# Shaping a minibinder against a Xylanimonas VRR-NUC domain protein

The surface covered by this binder, on a VRR-NUC domain protein from Xylanimonas, is built mainly from helices. Leucines, valines and a tyrosine give it a nonpolar character, alongside polar glutamine, glutamate and arginine side chains. The binder is a helical miniprotein of 86 residues. All structures here are predicted, and each outcome is computed from the modelled interface rather than measured.

Target sequence: MNRDQYVAAVAKDMTERALQSQVEALMRETGWMFFHPADNRPNARGRVQSITAGYPDLHGVRRDREIYIELKRQNGRVSDAQKTWLHALEALGHEVHVFRPDDLLSGRILAALTGRITTETKD

Starting binder sequence: MSKKFRRFKEFKKENKAARILAIQFKELILDGYEDIKKRGGSDEEADKILDGFEEDVNKFYDDNEDNMEDDLKESVEELKDFLEED

Predicted complex (target, then binder):
């Protein structure tokens, strides 16, 4: 098994919770304050879910940036409720992402968290 | 634990990029090292995990050096120097 095959296998098996834990660890180390909305009504298995249908999983703030992140398993579907929130936030000019395990393992998430800001795109 | 791994753990306490990129490449570093320990593998095999990490760090730097914040870029350059030591 080569490295690419190994990375793909890890991505396929990674849970959304494991992905969230890693992304939160990266956000802490790269200087983000962040909030994970909680659903305080546990499901039948005791898990807490989002309190608003489709609201993004993470909201991060730095001095120079604000970001909303939806997290998914590698083959997880973005629900219509989630799309509605992401589209509305993006239409208002917020930075939004849908991230999956391959985005983590490739370094694309870290690049997004540590990239230079072009908030003044005076186009 | 190999001497280089021990030095890396100490280096990580003072180098931001080492902490960040160890988190980023956790599956390659931690899982590789744990597998070697389970097999009773040598310190030389453990040091090869750090060689793989060096490759990952170099790729991240090459892909992102023009877009990295200056403090992180400097920290990554220090990490690259550490990993190149033998």
């Amino acid at each position: 098994m080569n490295r690419d095959q190994y990375v793909a296998a890890v991505a396929k098996d990674m849970t959304e919770r494991a992905l969230q834990s890693q992304v939160e660890a990266l956000m802490r180390e790269t200087g983000w304050m962040f909030f994970h909305p909680a659903d305080n009504r546990p499901n039948a298995r005791g898990r807490v879910q989002s309190i608003t249908a489709g609201y993004p999983d993470l909201h991060g703030v730095r001095r120079d940036r604000e970001i909303y992140i939806e997290l998914k398993r590698q083959n997880g579907r973005v629900s219509d409720a989630q799309k509605t929130w992401l589209h509305a936030l993006e239409a208002l000019g917020h930075e939004v992402h849908v991230f999956r395990p391959d985005d983590l393992l490739s370094g694309r998430i870290l690049a997004a968290l540590t990239g230079r800001i072009t908030t003044e795109t005076k186009d | 634990m190999s001497k280089k791994f021990r030095r890396f753990k100490e280096f990580k306490k003072e180098n931001k990029a080492a902490r960040i990129l160890a988190i980023q490449f956790k599956e390659l570093i931690l899982d590789g090292y744990e597998d070697i320990k389970k097999r009773g593998g040598s310190d030389e095999e453990a040091d090869k995990i750090l060689d793989g990490f060096e490759e990952d760090v170099n790729k991240f730097y090459d892909d992102n050096e023009d877009n990295m914040e200056d403090d992180l870029k400097e920290s990554v350059e220090e990490l690259k120097d550490f990993l190149e030591e033998d």

At the start, the binder's second helix supplies most of the contacts, including a salt bridge from its Arg19 to target Glu29. Its third and fourth helices and the loop between them supply the rest. Each candidate is made from the current lead, the best design so far, and is compared with it.

## The middle of the second helix

The first candidate, Gln24Asp, is predicted to be deleterious. Binder Gln24 lies against target Leu104 and Leu110 and forms a hydrogen bond with the Leu104 backbone. Aspartate keeps both neighbours and adds target Leu26, but loses that bond, and the backbone hydrogen bond from binder Ile23 to target Gln22 also goes. New nonpolar contacts elsewhere do not compensate, probably because a negative charge is costly to bury among leucines.

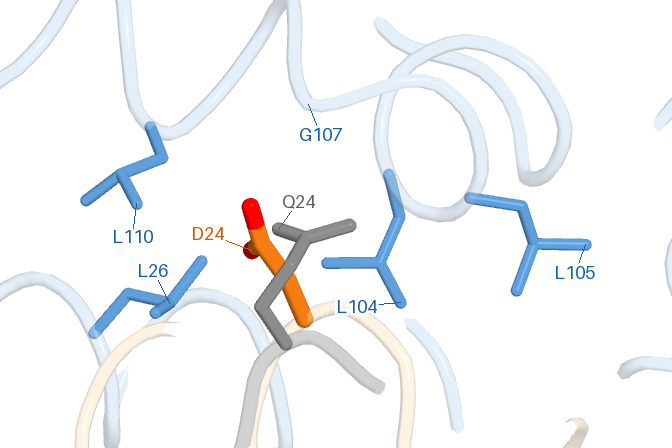
Gln24Asp near target Leu26, Leu104, Leu105 and Leu110, with the old side chain in gray, the new one in orange and target residues in blue. Throughout, dashed lines are the polar contacts of just the one model drawn; the text counts only contacts that most of the models share.

Ile23Trp is predicted to be strongly deleterious. Besides bonding to target Gln22, binder Ile23 fits against target Ala25, Leu26 and Glu29. With tryptophan, the binder cannot be placed reliably on the target, so there are no new contacts to interpret. The double ring may simply be too large for the site.

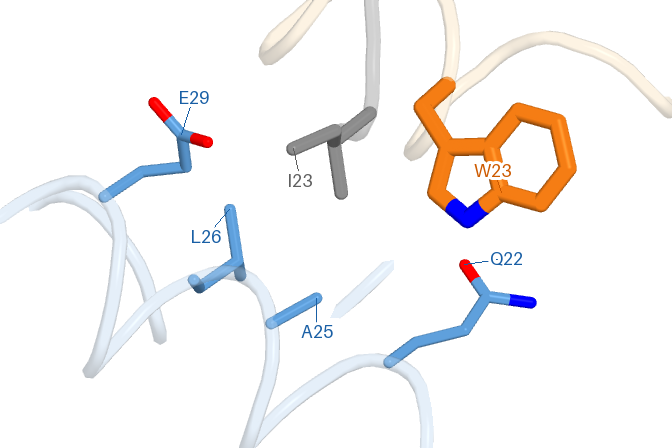
Ile23Trp beside target Gln22, Ala25, Leu26 and Glu29.

## The loop and the helices around the interface

For Asn67Gly, the predicted effect is deleterious. This binder loop residue forms a backbone-to-backbone hydrogen bond with target Arg116 both before and after the mutation, so the contacts do not explain the result. Glycine may make the loop more flexible and harder to hold in place.

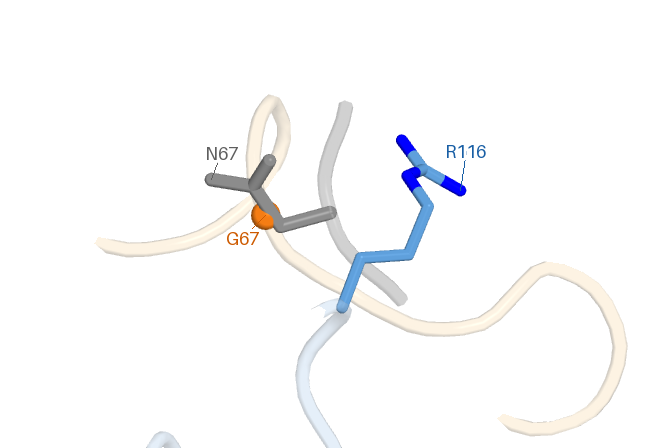
Asn67Gly with target Arg116.

Back on the second helix, Lys26Leu is predicted to be strongly deleterious. Binder Lys26 rests against target Gln22, whereas leucine finds no lasting partner. Binder Gln24 gains a contact with target Gly107, but the binder loses both the Ile23 bond to target Gln22 and the Glu27 contact with target Val10. A long, flexible side chain with a polar tip seems to suit this spot better than a branched, nonpolar one.

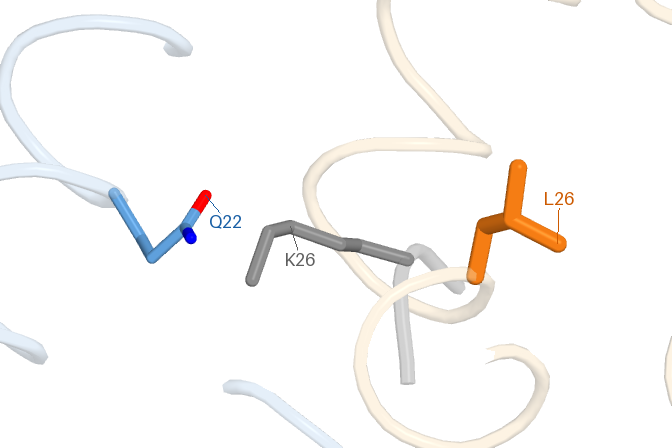
Lys26Leu next to target Gln22.

The prediction for Lys80Arg, on the binder's fourth helix, is neutral. Neither side chain engages the target consistently, and the positive charge is preserved. The lysine stays.

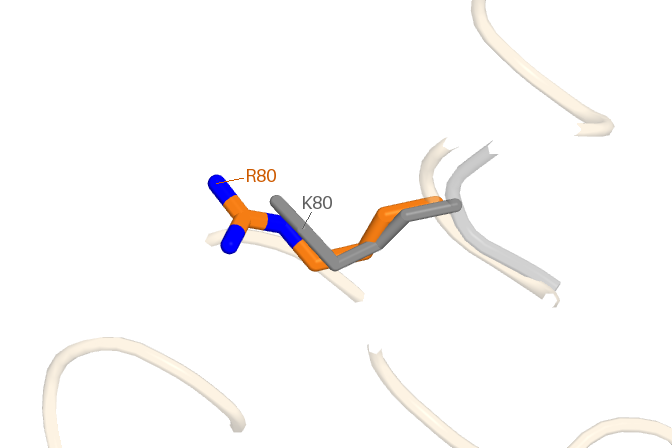
Lys80Arg, with no target residue near enough to show.

Glu27Asp is predicted to be deleterious. Both acids touch target Val10, and binder Leu21 gains a contact with target Leu110, but the bond from binder Ile23 to target Gln22 disappears. Aspartate holds its charge closer to the backbone and is less suited to helices, which may disturb the local geometry.

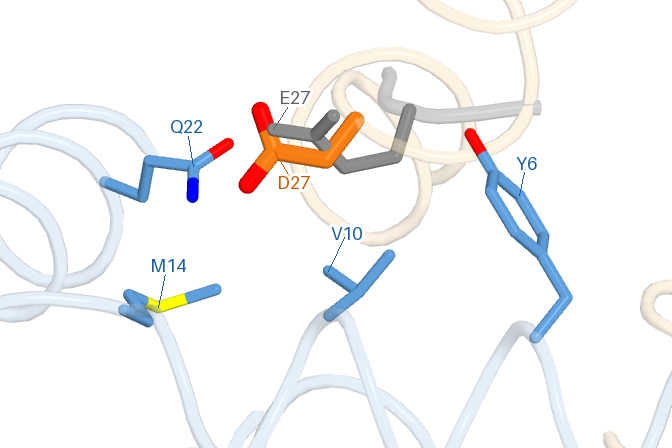
Glu27Asp among target Tyr6, Val10, Met14 and Gln22.

In the loop, Asp66Glu comes out neutral in the prediction. Binder Asp66 has no regular partner on the target. The longer glutamate just grazes target Arg116, and binder Glu69 picks up target Thr114, but these peripheral contacts apparently add little. The mutation is not kept.

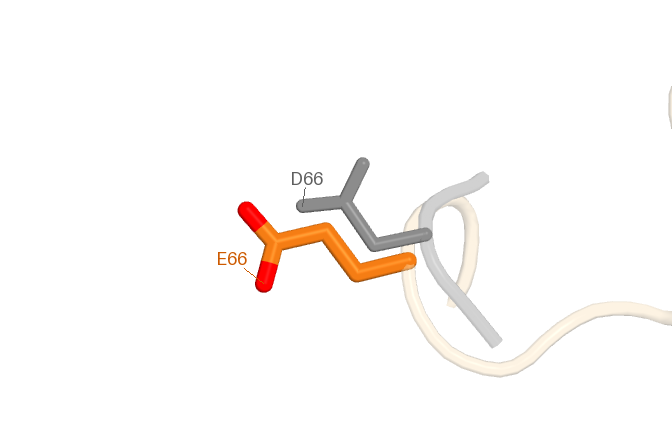
Asp66Glu, with no target residue close enough to be drawn.

Next door, Asn67Ser is predicted to be deleterious. Serine preserves the backbone bond to target Arg116, and binder Leu21 gains target Leu110, so again the contacts offer no explanation. Since glycine and serine both fall short, the asparagine side chain may help shape the loop.

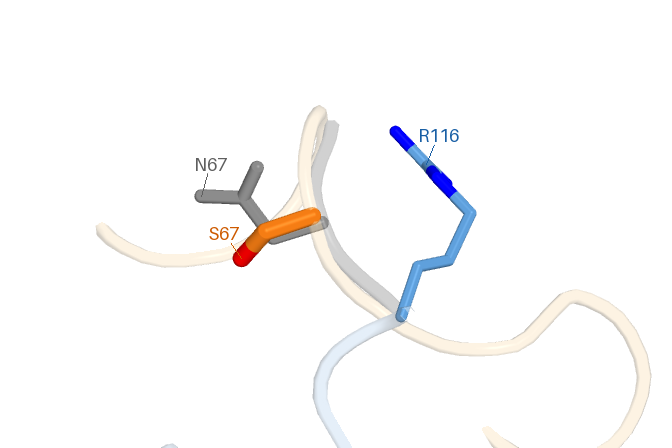
Asn67Ser with target Arg116.

## The second helix near target Met14 and Gln22

Glu27Pro is predicted to be beneficial, and this candidate becomes the current lead. Where glutamate touches target Val10, proline settles against target Met14 and Leu105. Binder Phe25 now reaches target Leu105, binder Leu28 reaches target Val10, and binder Ile23 adds packing against target Gln22, although binder Ile20 loses target Thr30.

Proline often disrupts helices because it lacks a backbone amide hydrogen. Here its compact, uncharged ring appears to match the nonpolar surroundings better than either acid does.

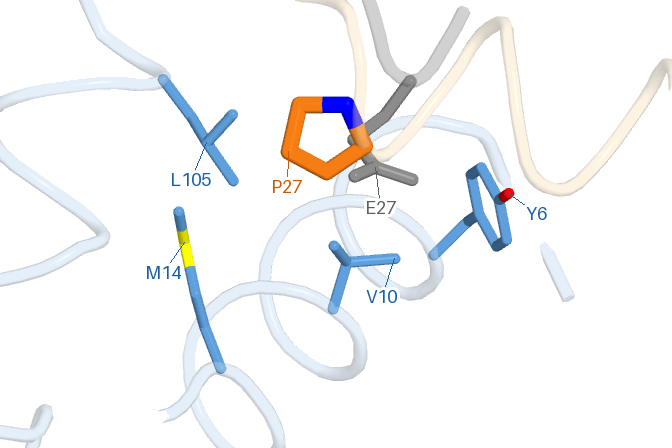
Glu27Pro among target Tyr6, Val10, Met14 and Leu105.

On this new background, Ile23Met is predicted to be deleterious. Methionine retains target Ala25, Leu26 and Glu29 but gives up both the packing and the hydrogen bond with target Gln22. Binder Ile20 and Gln24 gain contacts without making up the difference, which suggests that nonpolar character alone is not enough at this position.

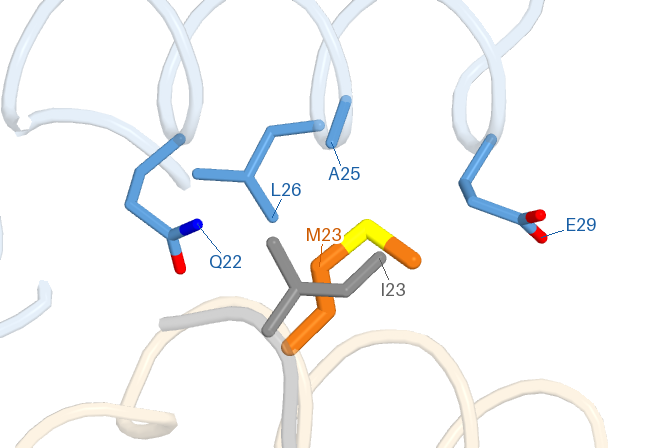
Ile23Met beside target Gln22, Ala25, Leu26 and Glu29.

A deleterious effect is also predicted for Ile23Glu. Glutamate makes a hydrogen bond to target Gln22 and still meets Ala25 and Leu26, but no longer lies closely against Gln22 or Glu29. Despite added contacts elsewhere, an acid is probably unwelcome beside a leucine and the target's own negative Glu29.

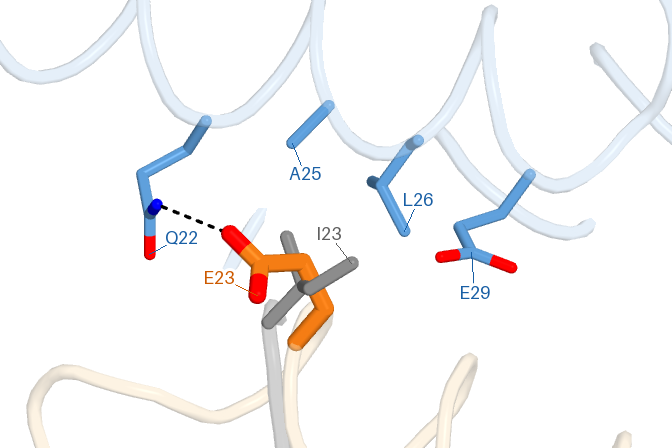
Ile23Glu facing target Gln22, Ala25, Leu26 and Glu29.

Ile23Thr is likewise predicted to be deleterious. Threonine branches like isoleucine and preserves the backbone bond to target Gln22, along with the contacts to target Ala25 and Leu26. However, it is smaller and more polar, and loses the packing against Gln22 and Glu29. Together, the substitutions suggest that this site selects for isoleucine's size, shape and nonpolar surface at once.

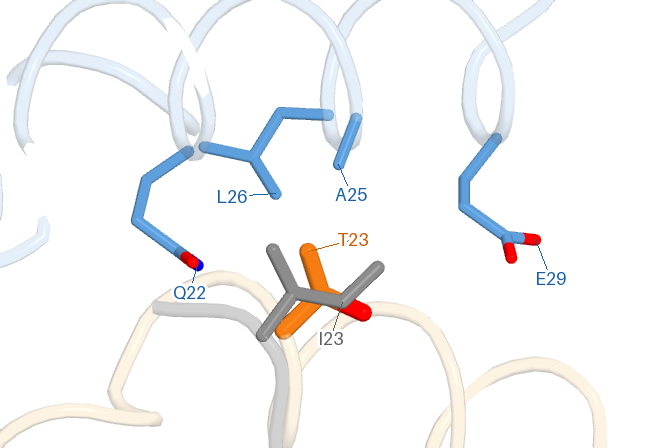
Ile23Thr with target Gln22, Ala25, Leu26 and Glu29.

Lys26Arg is predicted to be beneficial and joins Pro27 in the current lead. Arginine leans on target Gln22 as lysine does. Farther away, binder Gly52 gains a backbone hydrogen bond to target Arg3, while binder Leu72 loses target Thr114. The local contacts do not show why arginine is preferred, but it keeps the length and charge that leucine lacks, and its flat tip may offer a broader contact surface.

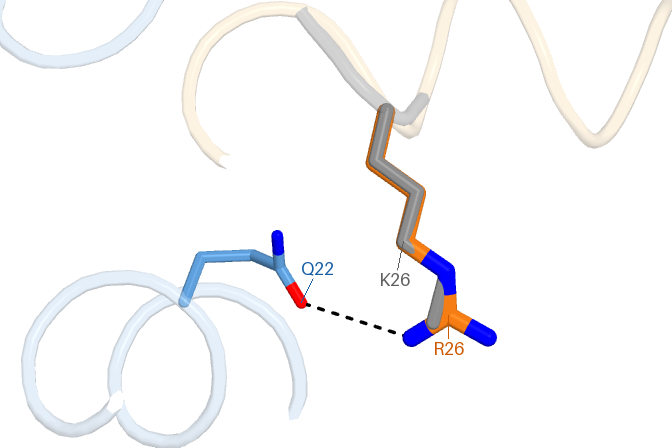
Lys26Arg next to target Gln22.

## The surface around target Tyr6, Leu104 and Leu105

With Gly32Pro, the predicted effect is beneficial, and the mutation is carried forward. Binder Gly32 makes no persistent contact, while proline brushes target Tyr6, and binder Pro27 adds target Val10. So light a touch suggests that part of the benefit comes from restricting the backbone to a shape that suits the target.

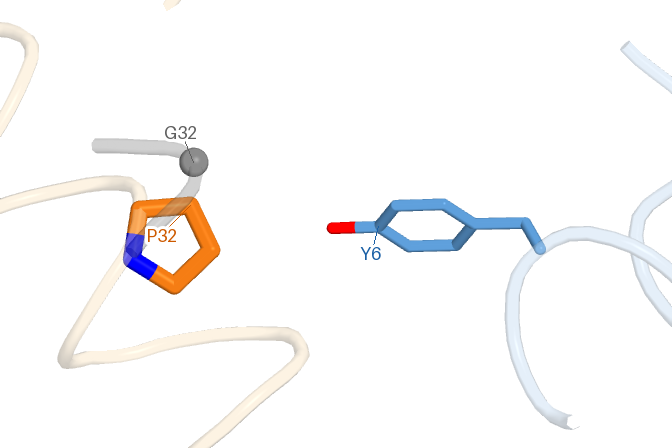
Gly32Pro near target Tyr6.

Phe25Arg is predicted to be strongly deleterious. The ring of binder Phe25 lies against target Leu105, whereas arginine forms a hydrogen bond to that residue's backbone, and the binder shifts on the target. Binder Asp35 gains a hydrogen bond and packing with target Tyr6, but binder Leu28 loses target Val7 and binder Glu55 loses target Arg3. The new polar bonds seem a poor exchange for the original nonpolar fit.

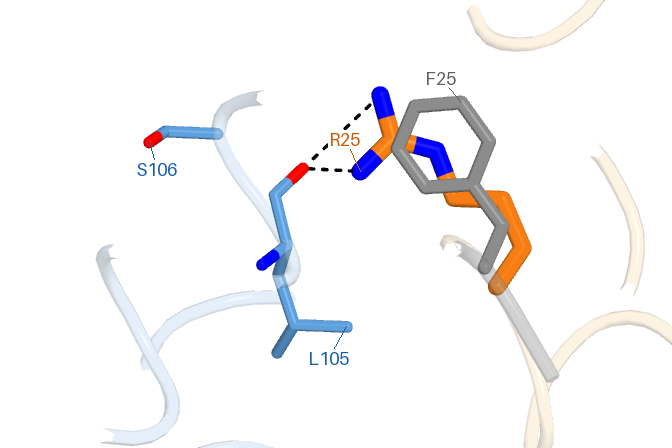
Phe25Arg beside target Leu105 and Ser106.

Gln24Thr is predicted to be beneficial and enters the current lead. By this stage binder Gln24 no longer has its initial hydrogen bond, and only skims target Leu26, Leu110 and the stretch from Leu104 to Gly107. Threonine makes a definite contact with target Leu104. Binder Leu21 gains target Leu110 and binder Leu72 regains target Thr114, though binder Pro27 loses target Val10.

Like the earlier aspartate, threonine is short, but it is uncharged and carries a methyl group, which plausibly suits the surrounding leucines. The two are tested on different backgrounds, so the comparison is indirect.

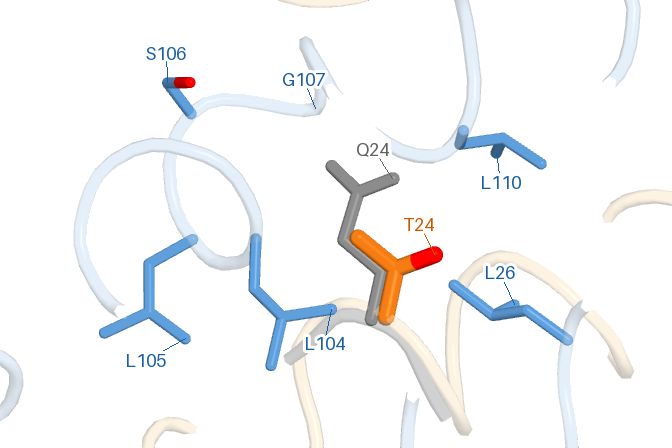
Gln24Thr among target Leu26, Leu104, Leu105, Ser106, Gly107 and Leu110.

For Leu28Gly, the prediction is strongly deleterious. Binder Leu28 spans target Tyr6, Val7, Val10 and Leu105, linking separate target helices. Without that side chain the binder moves, leaving glycine in faint contact with target Gln22. Binder Leu21 and Thr24 lose their leucine partners, and the Ile23 bond to target Gln22 breaks. Binder Arg26 ends up against target Tyr6 and near the like charge of target Arg3. Leu28 therefore appears to anchor the whole arrangement.

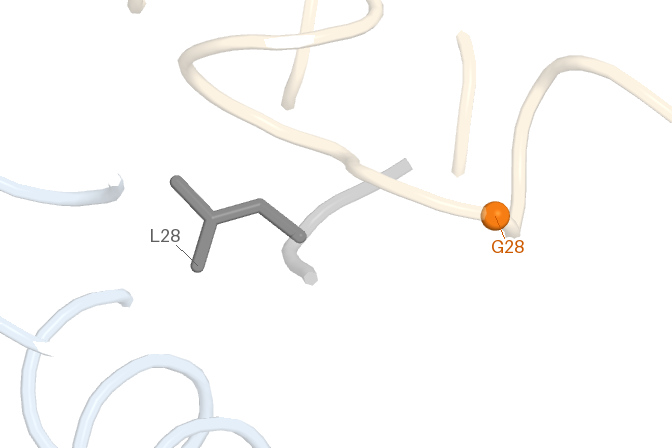
Leu28Gly, with the old binder laid onto the new pose and no target residue close enough to be drawn.

## The interface as a whole

The best design overall is Gln24Thr/Lys26Arg/Glu27Pro/Gly32Pro. It is predicted to be far better than the starting binder, and its interface is modelled with confidence.

Final binder sequence: MSKKFRRFKEFKKENKAARILAITFRPLILDPYEDIKKRGGSDEEADKILDGFEEDVNKFYDDNEDNMEDDLKESVEELKDFLEED

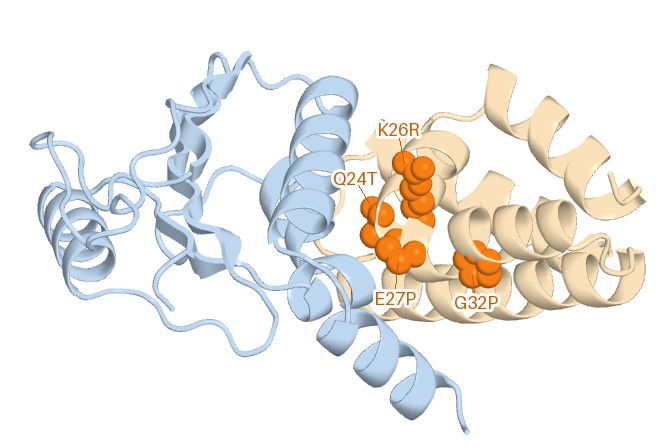
The final complex, with the target in pale blue, the binder in pale orange and the side chains that differ from the start as orange spheres.

The predictions favor a binder whose second helix presents a closely fitted, largely nonpolar face. That means isoleucine at binder position 23 against target Gln22, Ala25 and Leu26, phenylalanine at 25 against target Leu105, and leucine at 28 across target Tyr6, Val7, Val10 and Leu105. Compact, uncharged residues are favored between them, with threonine at 24 and proline at 27. Position 26 does best with a long, positive side chain, preferably arginine, and position 32 prefers proline to glycine.

Around this center, the modelled interface includes salt bridges from binder Arg19 to target Glu29 and from binder Asp56 to target Arg3, while binder Ile20, Leu21 and Phe60 cover target Leu110. These positions are not mutated, so their individual importance is untested.

On the binder, the predictions argue against acids at 23, 24 and 27, arginine at 25, leucine at 26, removing the side chain at 28 and shrinking Asn67. Ile23 is best left alone, since bulkier, more flexible and more polar replacements all fare worse. Conservative swaps at 66 and 80, away from the main contact surface, are expected to change little.